# Interface substitutions in a nanobody designed against a response regulator

Target, a response regulator sequence from Alphaproteobacteria: MAGQTAPPLRLQNVRVLLVEDESLIGMLLELAFVEAGATVIGPLSQLEDAVLAAQEDSFDVAVLDVDLNGKDAYPAADVLEDRGIPFVFHTGHGTKRELRASYPTAPVIKKPTPPEEIITQLAKLV

Starting nanobody (VHH): EVQLVESGGGVVQPGGSLRLSCVASRISVSEHGMAWYRQTPGNQRDWLATILRRGYIFYADSVKGRFTVSRDNAKNTVYLQMNSLRPEDTALYYCRDLRDDYWGQGTLVTVSS

Predicted starting complex, target first:
């Protein structure tokens, strides 16, 4: 007899910092993450807000757009690395040598990517 | 064990300046994000400024243009230069190592006429 219990959602009780400057993309990712069981901090579109959240808030994993309104998200990535919080880059560019050299453990996910693939990567990191 | 020791606090008149120092031991200020906070009685610590290991610098709106964070790697020290001080800047000032979340004991700044 198949069990009556459902498995936990893929991001059940995971707190995700979402940094994304395109509002439609941010809203779609936020919805997808919440439907997967996550609590979302963000979407944050400004670098200064992203750095402060990375510094001050409590969360388990982050998704960082590389380009935030013409500024690189690297300061936020530096804070996350300092705190030992795992993260992925979600970028419209191909993989840069600089990203791999500076952040060798952070997966780089190219835009466009279905939210399901991002969720899969986040679940592996937590 | 890591120690962060703030100094340079004191009593100053409105409009004056002070430079705070945070001397670190057992860590390198060049390899860690470092930040300044302040606290008034009965309140949470307020973030003021951050300097990251790659030299990125960020300020709270309340101090932007008046306070400057910097570091001297040879002295393993982070500074907070505070200009145009106001009575509301009166607080206990702390430095913080963002990587390992160590805090100093604080240095008191009093801005009073």
């Amino acid at each position: 007899m198949a069990g009556q219990t459902a498995p936990p959602l893929r991001l059940q009780n995971v707190r995700v910092l979402l940094v994304e400057d395109e509002s439609l993309i941010g809203m779609l990712l936020e919805l997808a993450f919440v439907e997967a069981g996550a609590t979302v901090i963000g979407p944050l579109s400004q670098l200064e807000d992203a750095v402060l959240a990375a510094q001050e808030d409590s969360f388990d994993v982050a998704v960082l757009d590389v380009d935030l309104n013409g500024k690189d998200a690297y300061p936020a990535a530096d804070v996350l690395e300092d705190r030992g919080i795992p993260f992925v880059f979600h970028t419209g560019h191909g993989t840069k040598r600089e990203l791999r050299a500076s952040y060798p453990t952070a997966p780089v996910i190219k835009k466009p990517t279905p939210p399901e693939e991002i969720i899969t990567q986040l679940a592996k990191l937590v | 064990e890591v120690q962060l020791v703030e100094s340079g606090g004191g009593v100053v008149q409105p409009g004056g300046s002070l430079r705070l120092s945070c001397v670190a031991s057992r860590i390198s200020v060049s390899e860690h994000g470092m930040a300044w906070y302040r606290q008034t009685p009965g309140n949470q610590r307020d973030w003021l400024a951050t300097i990251l290991r790659r030299g990125y610098i960020f300020y709270a709106d309340s101090v932007k243009g008046r306070f400057t964070v910097s570091r001297d790697n040879a002295k393993n020290t982070v500074y907070l230069q505070m200009n145009s001080l106001r009575p509301e800047d009166t607080a206990l000032y702390y430095c913080r190592d963002l990587r390992d979340d160590y805090w100093g004991q604080g240095t008191l700044v009093t801005v009073s006429s």

The site is a largely helical, acidic face of the target, where Glu48, Glu56, Asp78, Glu81 and Asp82 lie alongside Gln55 and the nonpolar Leu47, Val51, Leu52, Pro75 and Val79. The nanobody meets it mainly through CDR2 and CDR3, with further contacts from Gly33 in CDR1 and framework residues Tyr37 and Trp47. Numbering is sequential along each chain and follows no antibody scheme. All structures and changes in binding are computed, not measured.

The starting nanobody is the first lead, and each design modifies the current lead.

## 1. L52I

For the L52I variant, predicted binding strength shrinks sharply. The binder's Leu52, in CDR2, packs against target Pro75 and Val79, whereas the isoleucine variant has no reliable bound structure. Branching closer to the backbone may spoil the fit.

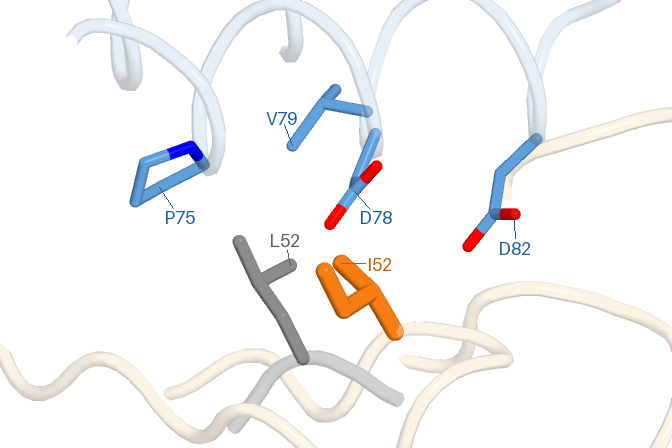
L52I beside target Pro75, Asp78, Val79 and Asp82, with the old side chain gray, the new one orange and target residues blue. Only one of the repeated predictions is pictured each time, with dashes for its possible hydrogen bonds; a bond that most other predictions lack is treated as absent in the text.

## 2. R54P

Introduced into the current lead, R54P produces a predicted loss in binding. CDR2 Arg54 forms a salt bridge with target Asp78 and a hydrogen bond with Tyr103; proline makes no lasting contact. Binder Arg53 also loses its Glu81 salt bridge and its hydrogen bond to the Asp78 backbone, suggesting a disturbed loop.

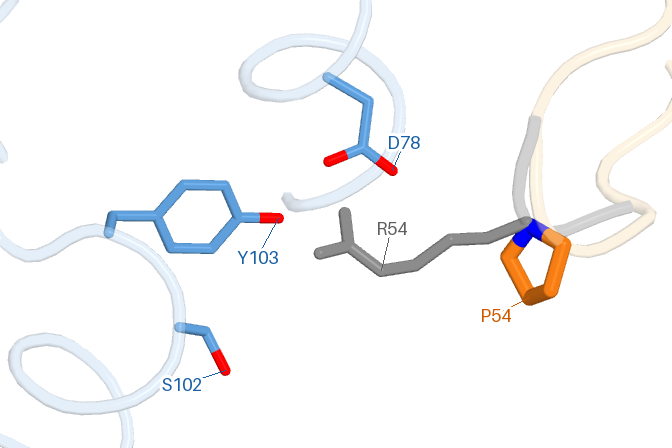
R54P with target Asp78, Ser102 and Tyr103.

## 3. L52M

Bearing L52M, the binder is predicted to bind far less strongly. Methionine is hydrophobic but longer and more flexible than leucine. No dependable complex emerges, so hydrophobicity alone seems insufficient against target Pro75 and Val79.

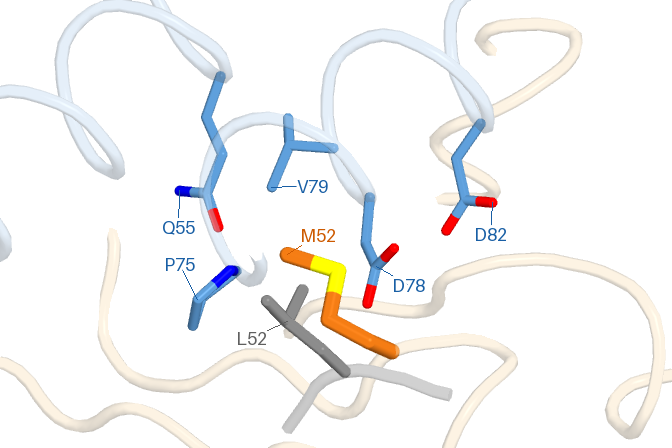
L52M with target Gln55, Pro75, Asp78, Val79 and Asp82.

## 4. Y56V+L98D

For Y56V+L98D, modelled binding falls steeply. In the lead, CDR2 Tyr56 rests on target Pro75 and CDR3 Leu98 on Gln55; the variant cannot be placed with confidence. A shorter side chain at 56 or a negative charge near the acidic face could be responsible.

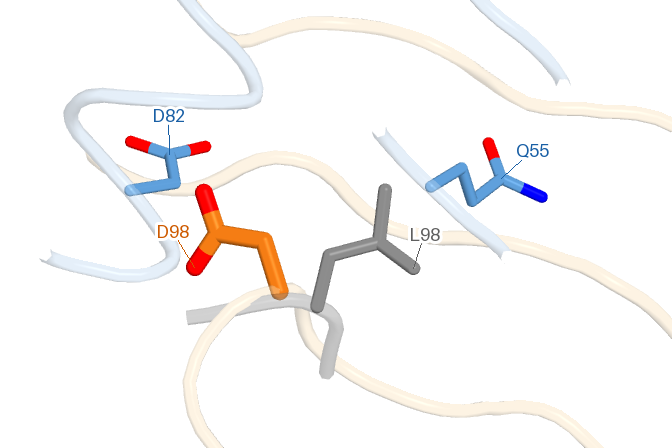
L98D near target Gln55 and Asp82, with the variant laid onto the earlier design's pose.

## 5. F58L+R99Q

In the current lead, F58L+R99Q produces a predicted gain in binding. CDR2 Leu58 keeps phenylalanine's contacts with target Glu48 and Val51 but gives up Leu47 and Pro75, while binder Tyr56 newly reaches Leu47 and Val51. In CDR3, Gln99 lies against target Asp82 as arginine did. The smaller residue at 58 may let Tyr56 settle, although neither substitution can be credited alone. Both are carried forward.

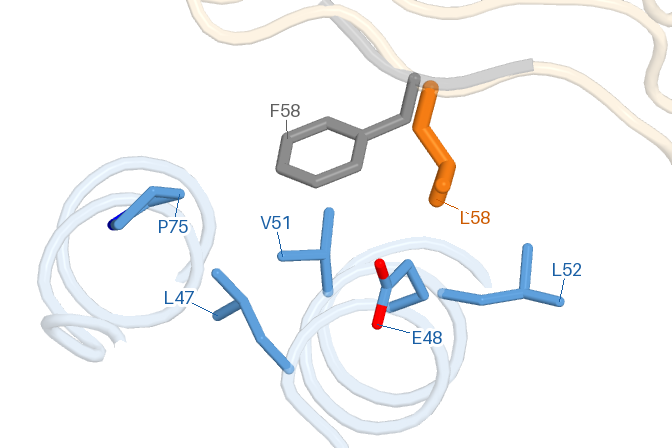
F58L with target Leu47, Glu48, Val51, Leu52 and Pro75.

## 6. R54K

Bearing R54K, the binder is expected to bind less strongly. Lysine preserves the salt bridge to target Asp78, but binder Arg53 loses its own salt bridge and packing there, and the Gly33 backbone loses its hydrogen bond to target Asp82. Arginine may help position these other contacts in a way that charge alone cannot.

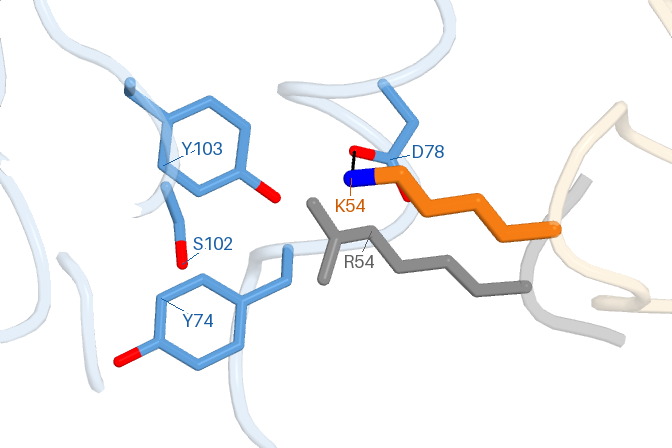
R54K with target Tyr74, Asp78, Ser102 and Tyr103.

## 7. Q99E

For the Q99E variant, computed binding strength drops greatly. Binder Gln99 touches target Asp82, and the similarly shaped glutamate leaves the binding mode uncertain. Repulsion between the carboxylates is the likely cause.

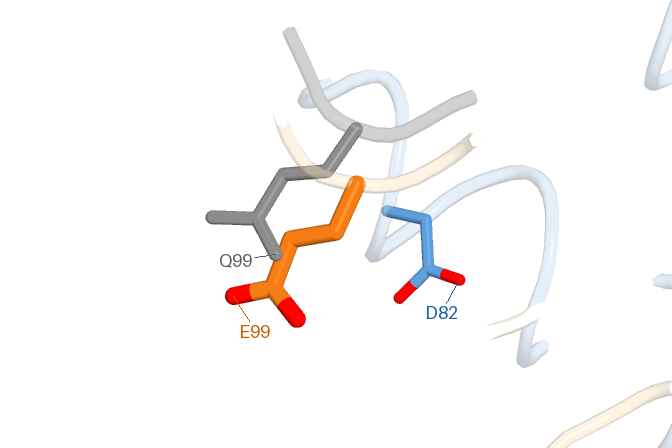
Q99E beside target Asp82.

## 8. L58Q

Introduced into the current lead, L58Q yields a predicted gain in binding. Glutamine retains leucine's packing against target Glu48 and Val51, and adds a hydrogen bond to the Glu48 backbone. A side chain with a neutral polar tip appears to suit this partly polar spot. This design becomes the lead.

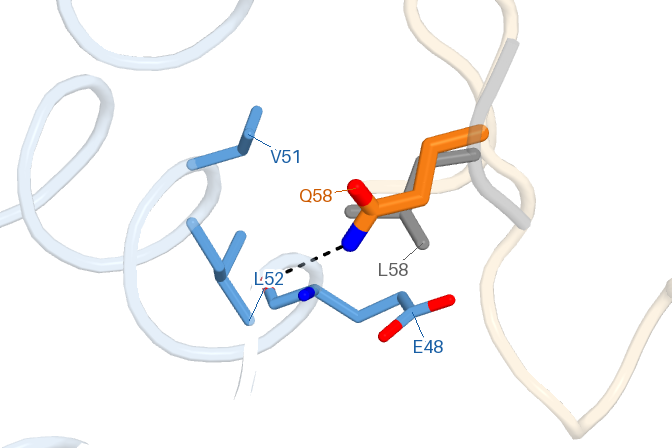
L58Q with target Glu48, Val51 and Leu52.

## 9. Q58A

With Q58A, the binder is predicted to bind much less strongly. Alanine loses both the hydrogen bond to the target's Glu48 backbone and the packing on Glu48 and Val51. It is presumably too short to span the gap.

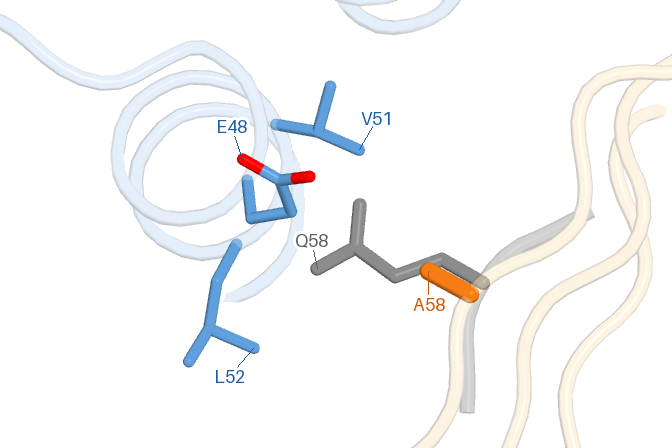
Q58A with target Glu48, Val51 and Leu52.

## 10. L98A

For L98A, predicted binding weakens markedly. Alanine removes most of the CDR3 side chain that lies on target Gln55, and no reliable complex is found. Since no charge is added, the loss points to a need for bulk here.

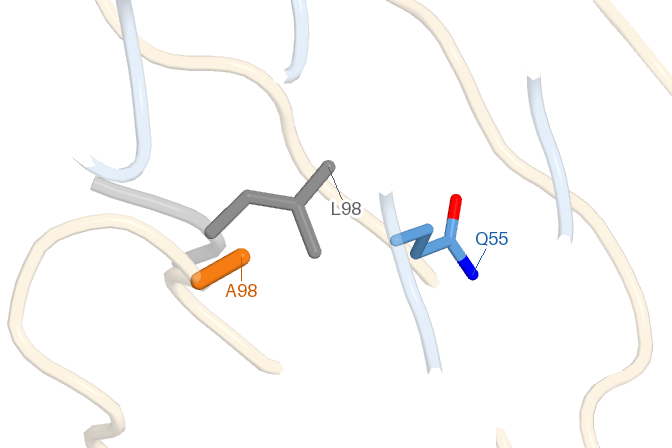
L98A near target Gln55, with the variant laid onto the earlier design's pose.

## 11. L98E

Placed in the current lead, L98E produces a large loss in modelled binding. Glutamate has the length that alanine lacks, yet this variant also has no trustworthy bound structure. A carboxylate probably substitutes poorly for leucine against target Gln55, next to acidic Glu56.

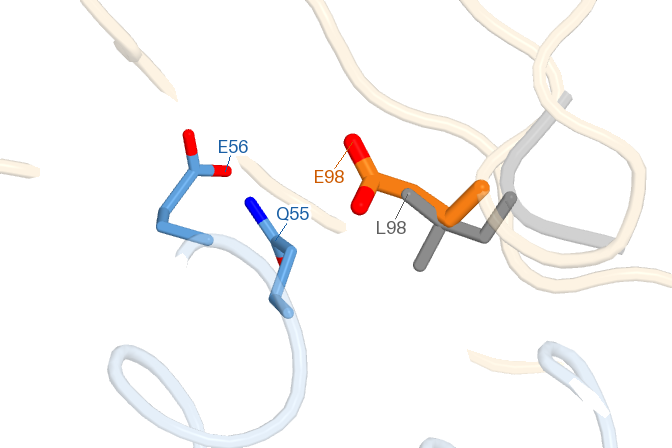
L98E near target Gln55 and Glu56, with the variant laid onto the earlier design's pose.

## 12. L52Y

Bearing L52Y, the binder is expected to bind far more weakly. Its placement on the target is uncertain. The space that leucine fills against target Pro75 and Val79 may not accommodate a rigid ring with a hydroxyl group.

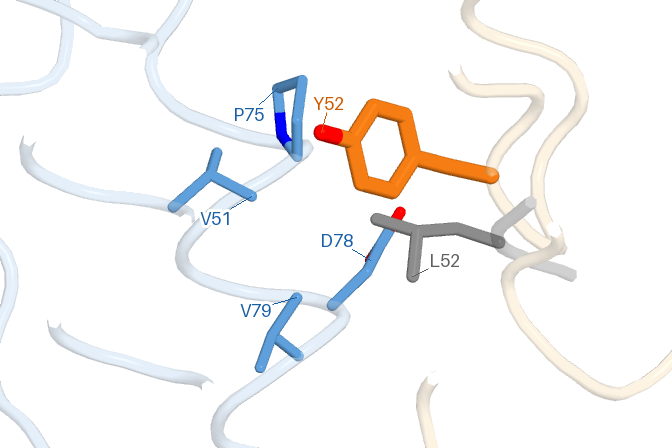
L52Y with target Val51, Pro75, Asp78 and Val79.

## 13. R54K+Q58D

For R54K+Q58D, predicted binding strength shrinks considerably. Lys54 forms salt bridges with target Asp78 and Glu81 but lacks the hydrogen bond that Arg54 makes to Ser102 in this lead. Asp58, shorter than glutamine and of like charge with target Glu48, makes no steady contact. Binder Leu52 shifts from Pro75 toward Asp78 and Asp82, and Tyr37 loses its hydrogen bond to target Gln55. R54K was already unfavorable alone, so the share due to Q58D is unclear.

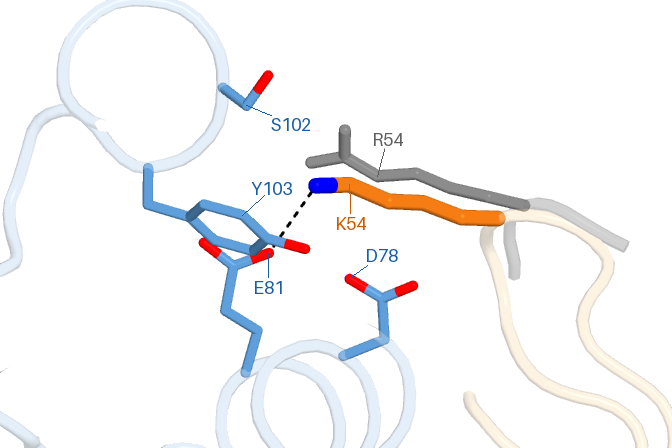
R54K with target Asp78, Glu81, Ser102 and Tyr103, with the old binder laid onto the new pose.

## 14. Y56F+Q99T

Introduced together, Y56F+Q99T produces a large predicted loss in binding. Phe56 packs on target Leu47, Val51 and Pro75 just as tyrosine does, and Thr99 still touches Asp82. The contacts do not explain the loss, and neither substitution is tested alone.

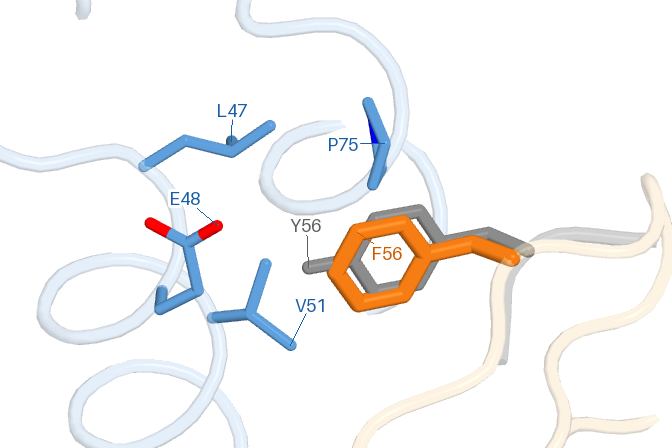
Y56F with target Leu47, Glu48, Val51 and Pro75.

## 15. L98F

Bearing L98F, the binder is predicted to bind more strongly. Phenylalanine keeps the contact with target Gln55 and extends to Val79. Binder Arg96 gains a hydrogen bond to the Gln55 backbone, while Tyr37 loses its bond to Gln55. The ring plausibly covers nonpolar surface beyond leucine's reach, consistent with the losses for alanine and glutamate. L98F is carried forward.

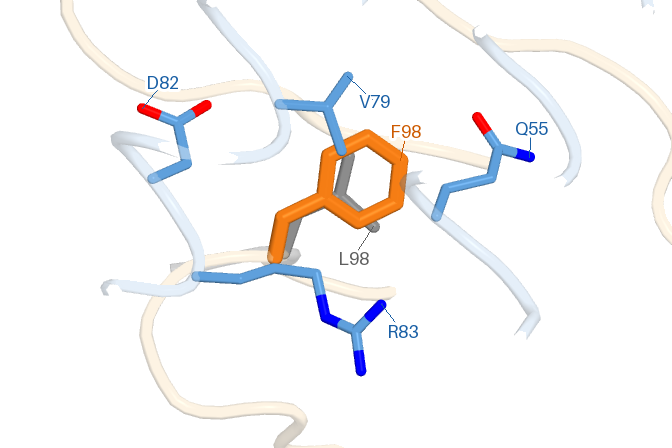
L98F with target Gln55, Val79, Asp82 and Arg83.

## 16. R53Y

For the R53Y variant, computed binding declines sharply. CDR2 Arg53 forms salt bridges with target Asp78, Glu81 and Asp82, and its replacement leaves no credible complex. Neutral tyrosine presumably cannot offset this cluster of negative charge.

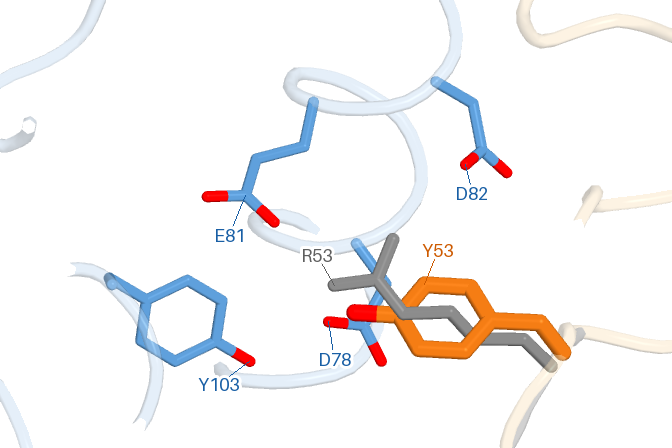
R53Y near target Asp78, Glu81, Asp82 and Tyr103, with the variant laid onto the earlier design's pose.

## 17. Q58L+F98N

In the current lead, Q58L+F98N causes a large loss in predicted binding. Leucine cannot make glutamine's hydrogen bond to the target's Glu48 backbone, and small, polar asparagine replaces the ring on Gln55 and Val79. The complex is not reliably modelled. Earlier leads tolerate Leu58, which casts suspicion on F98N without isolating it.

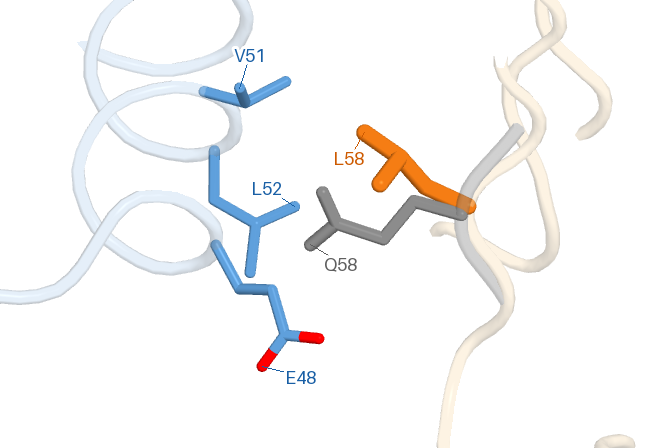
Q58L near target Glu48, Val51 and Leu52, with the variant laid onto the earlier design's pose.

## 18. L52F

With L52F, the binder is expected to bind far less strongly. Like isoleucine, methionine and tyrosine, phenylalanine gives no well-defined complex. Since all of these fail regardless of size, the surface at target Pro75 and Val79 seems to select for leucine's particular shape.

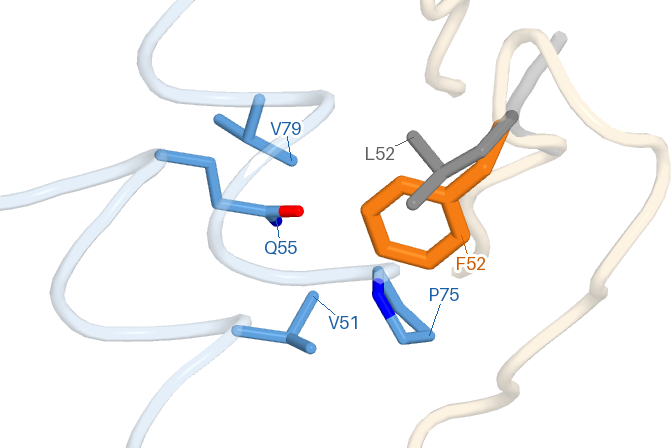
L52F near target Val51, Gln55, Pro75 and Val79, with the variant laid onto the earlier design's pose.

## The final design and the target's preferences

Design 15 is the best overall, with the sequence: EVQLVESGGGVVQPGGSLRLSCVASRISVSEHGMAWYRQTPGNQRDWLATILRRGYIQYADSVKGRFTVSRDNAKNTVYLQMNSLRPEDTALYYCRDFQDDYWGQGTLVTVSS

It carries F58Q+L98F+R99Q relative to the start, has a confidently modelled interface and is predicted to bind far more strongly.

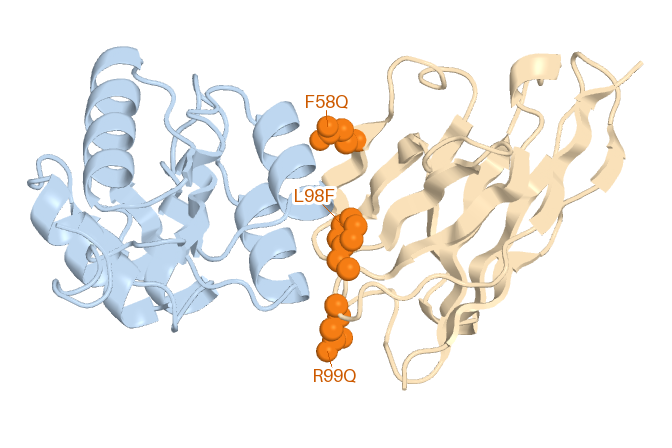
The final complex, with the target pale blue, the binder pale orange and side chains that differ from the start as orange spheres.

The predictions favor arginine at binder positions 53 and 54, facing the target's acidic cluster of Asp78, Glu81 and Asp82; even lysine falls short at 54. On the adjoining nonpolar surface, they favor leucine at 52 against Pro75 and Val79, and a large hydrophobic residue at 98, with phenylalanine the best tried, against Gln55 and Val79. Position 58 does best with glutamine, which is long enough to pack on target Glu48 and can hydrogen bond to its backbone.

Binder Tyr56, on target Val51 and Pro75, is worth retaining, although it is never varied alone. Gly33, Tyr37, Trp47, Thr50 and Arg96 also contribute contacts but are untested. Gln99 makes no steady contact in the final complex, and its own benefit is unproven.

The predictions argue against acidic side chains at binder positions 98 and 99, and probably 58. They also disfavor truncation at 58 or 98, proline at 54 and every tested replacement for leucine at 52.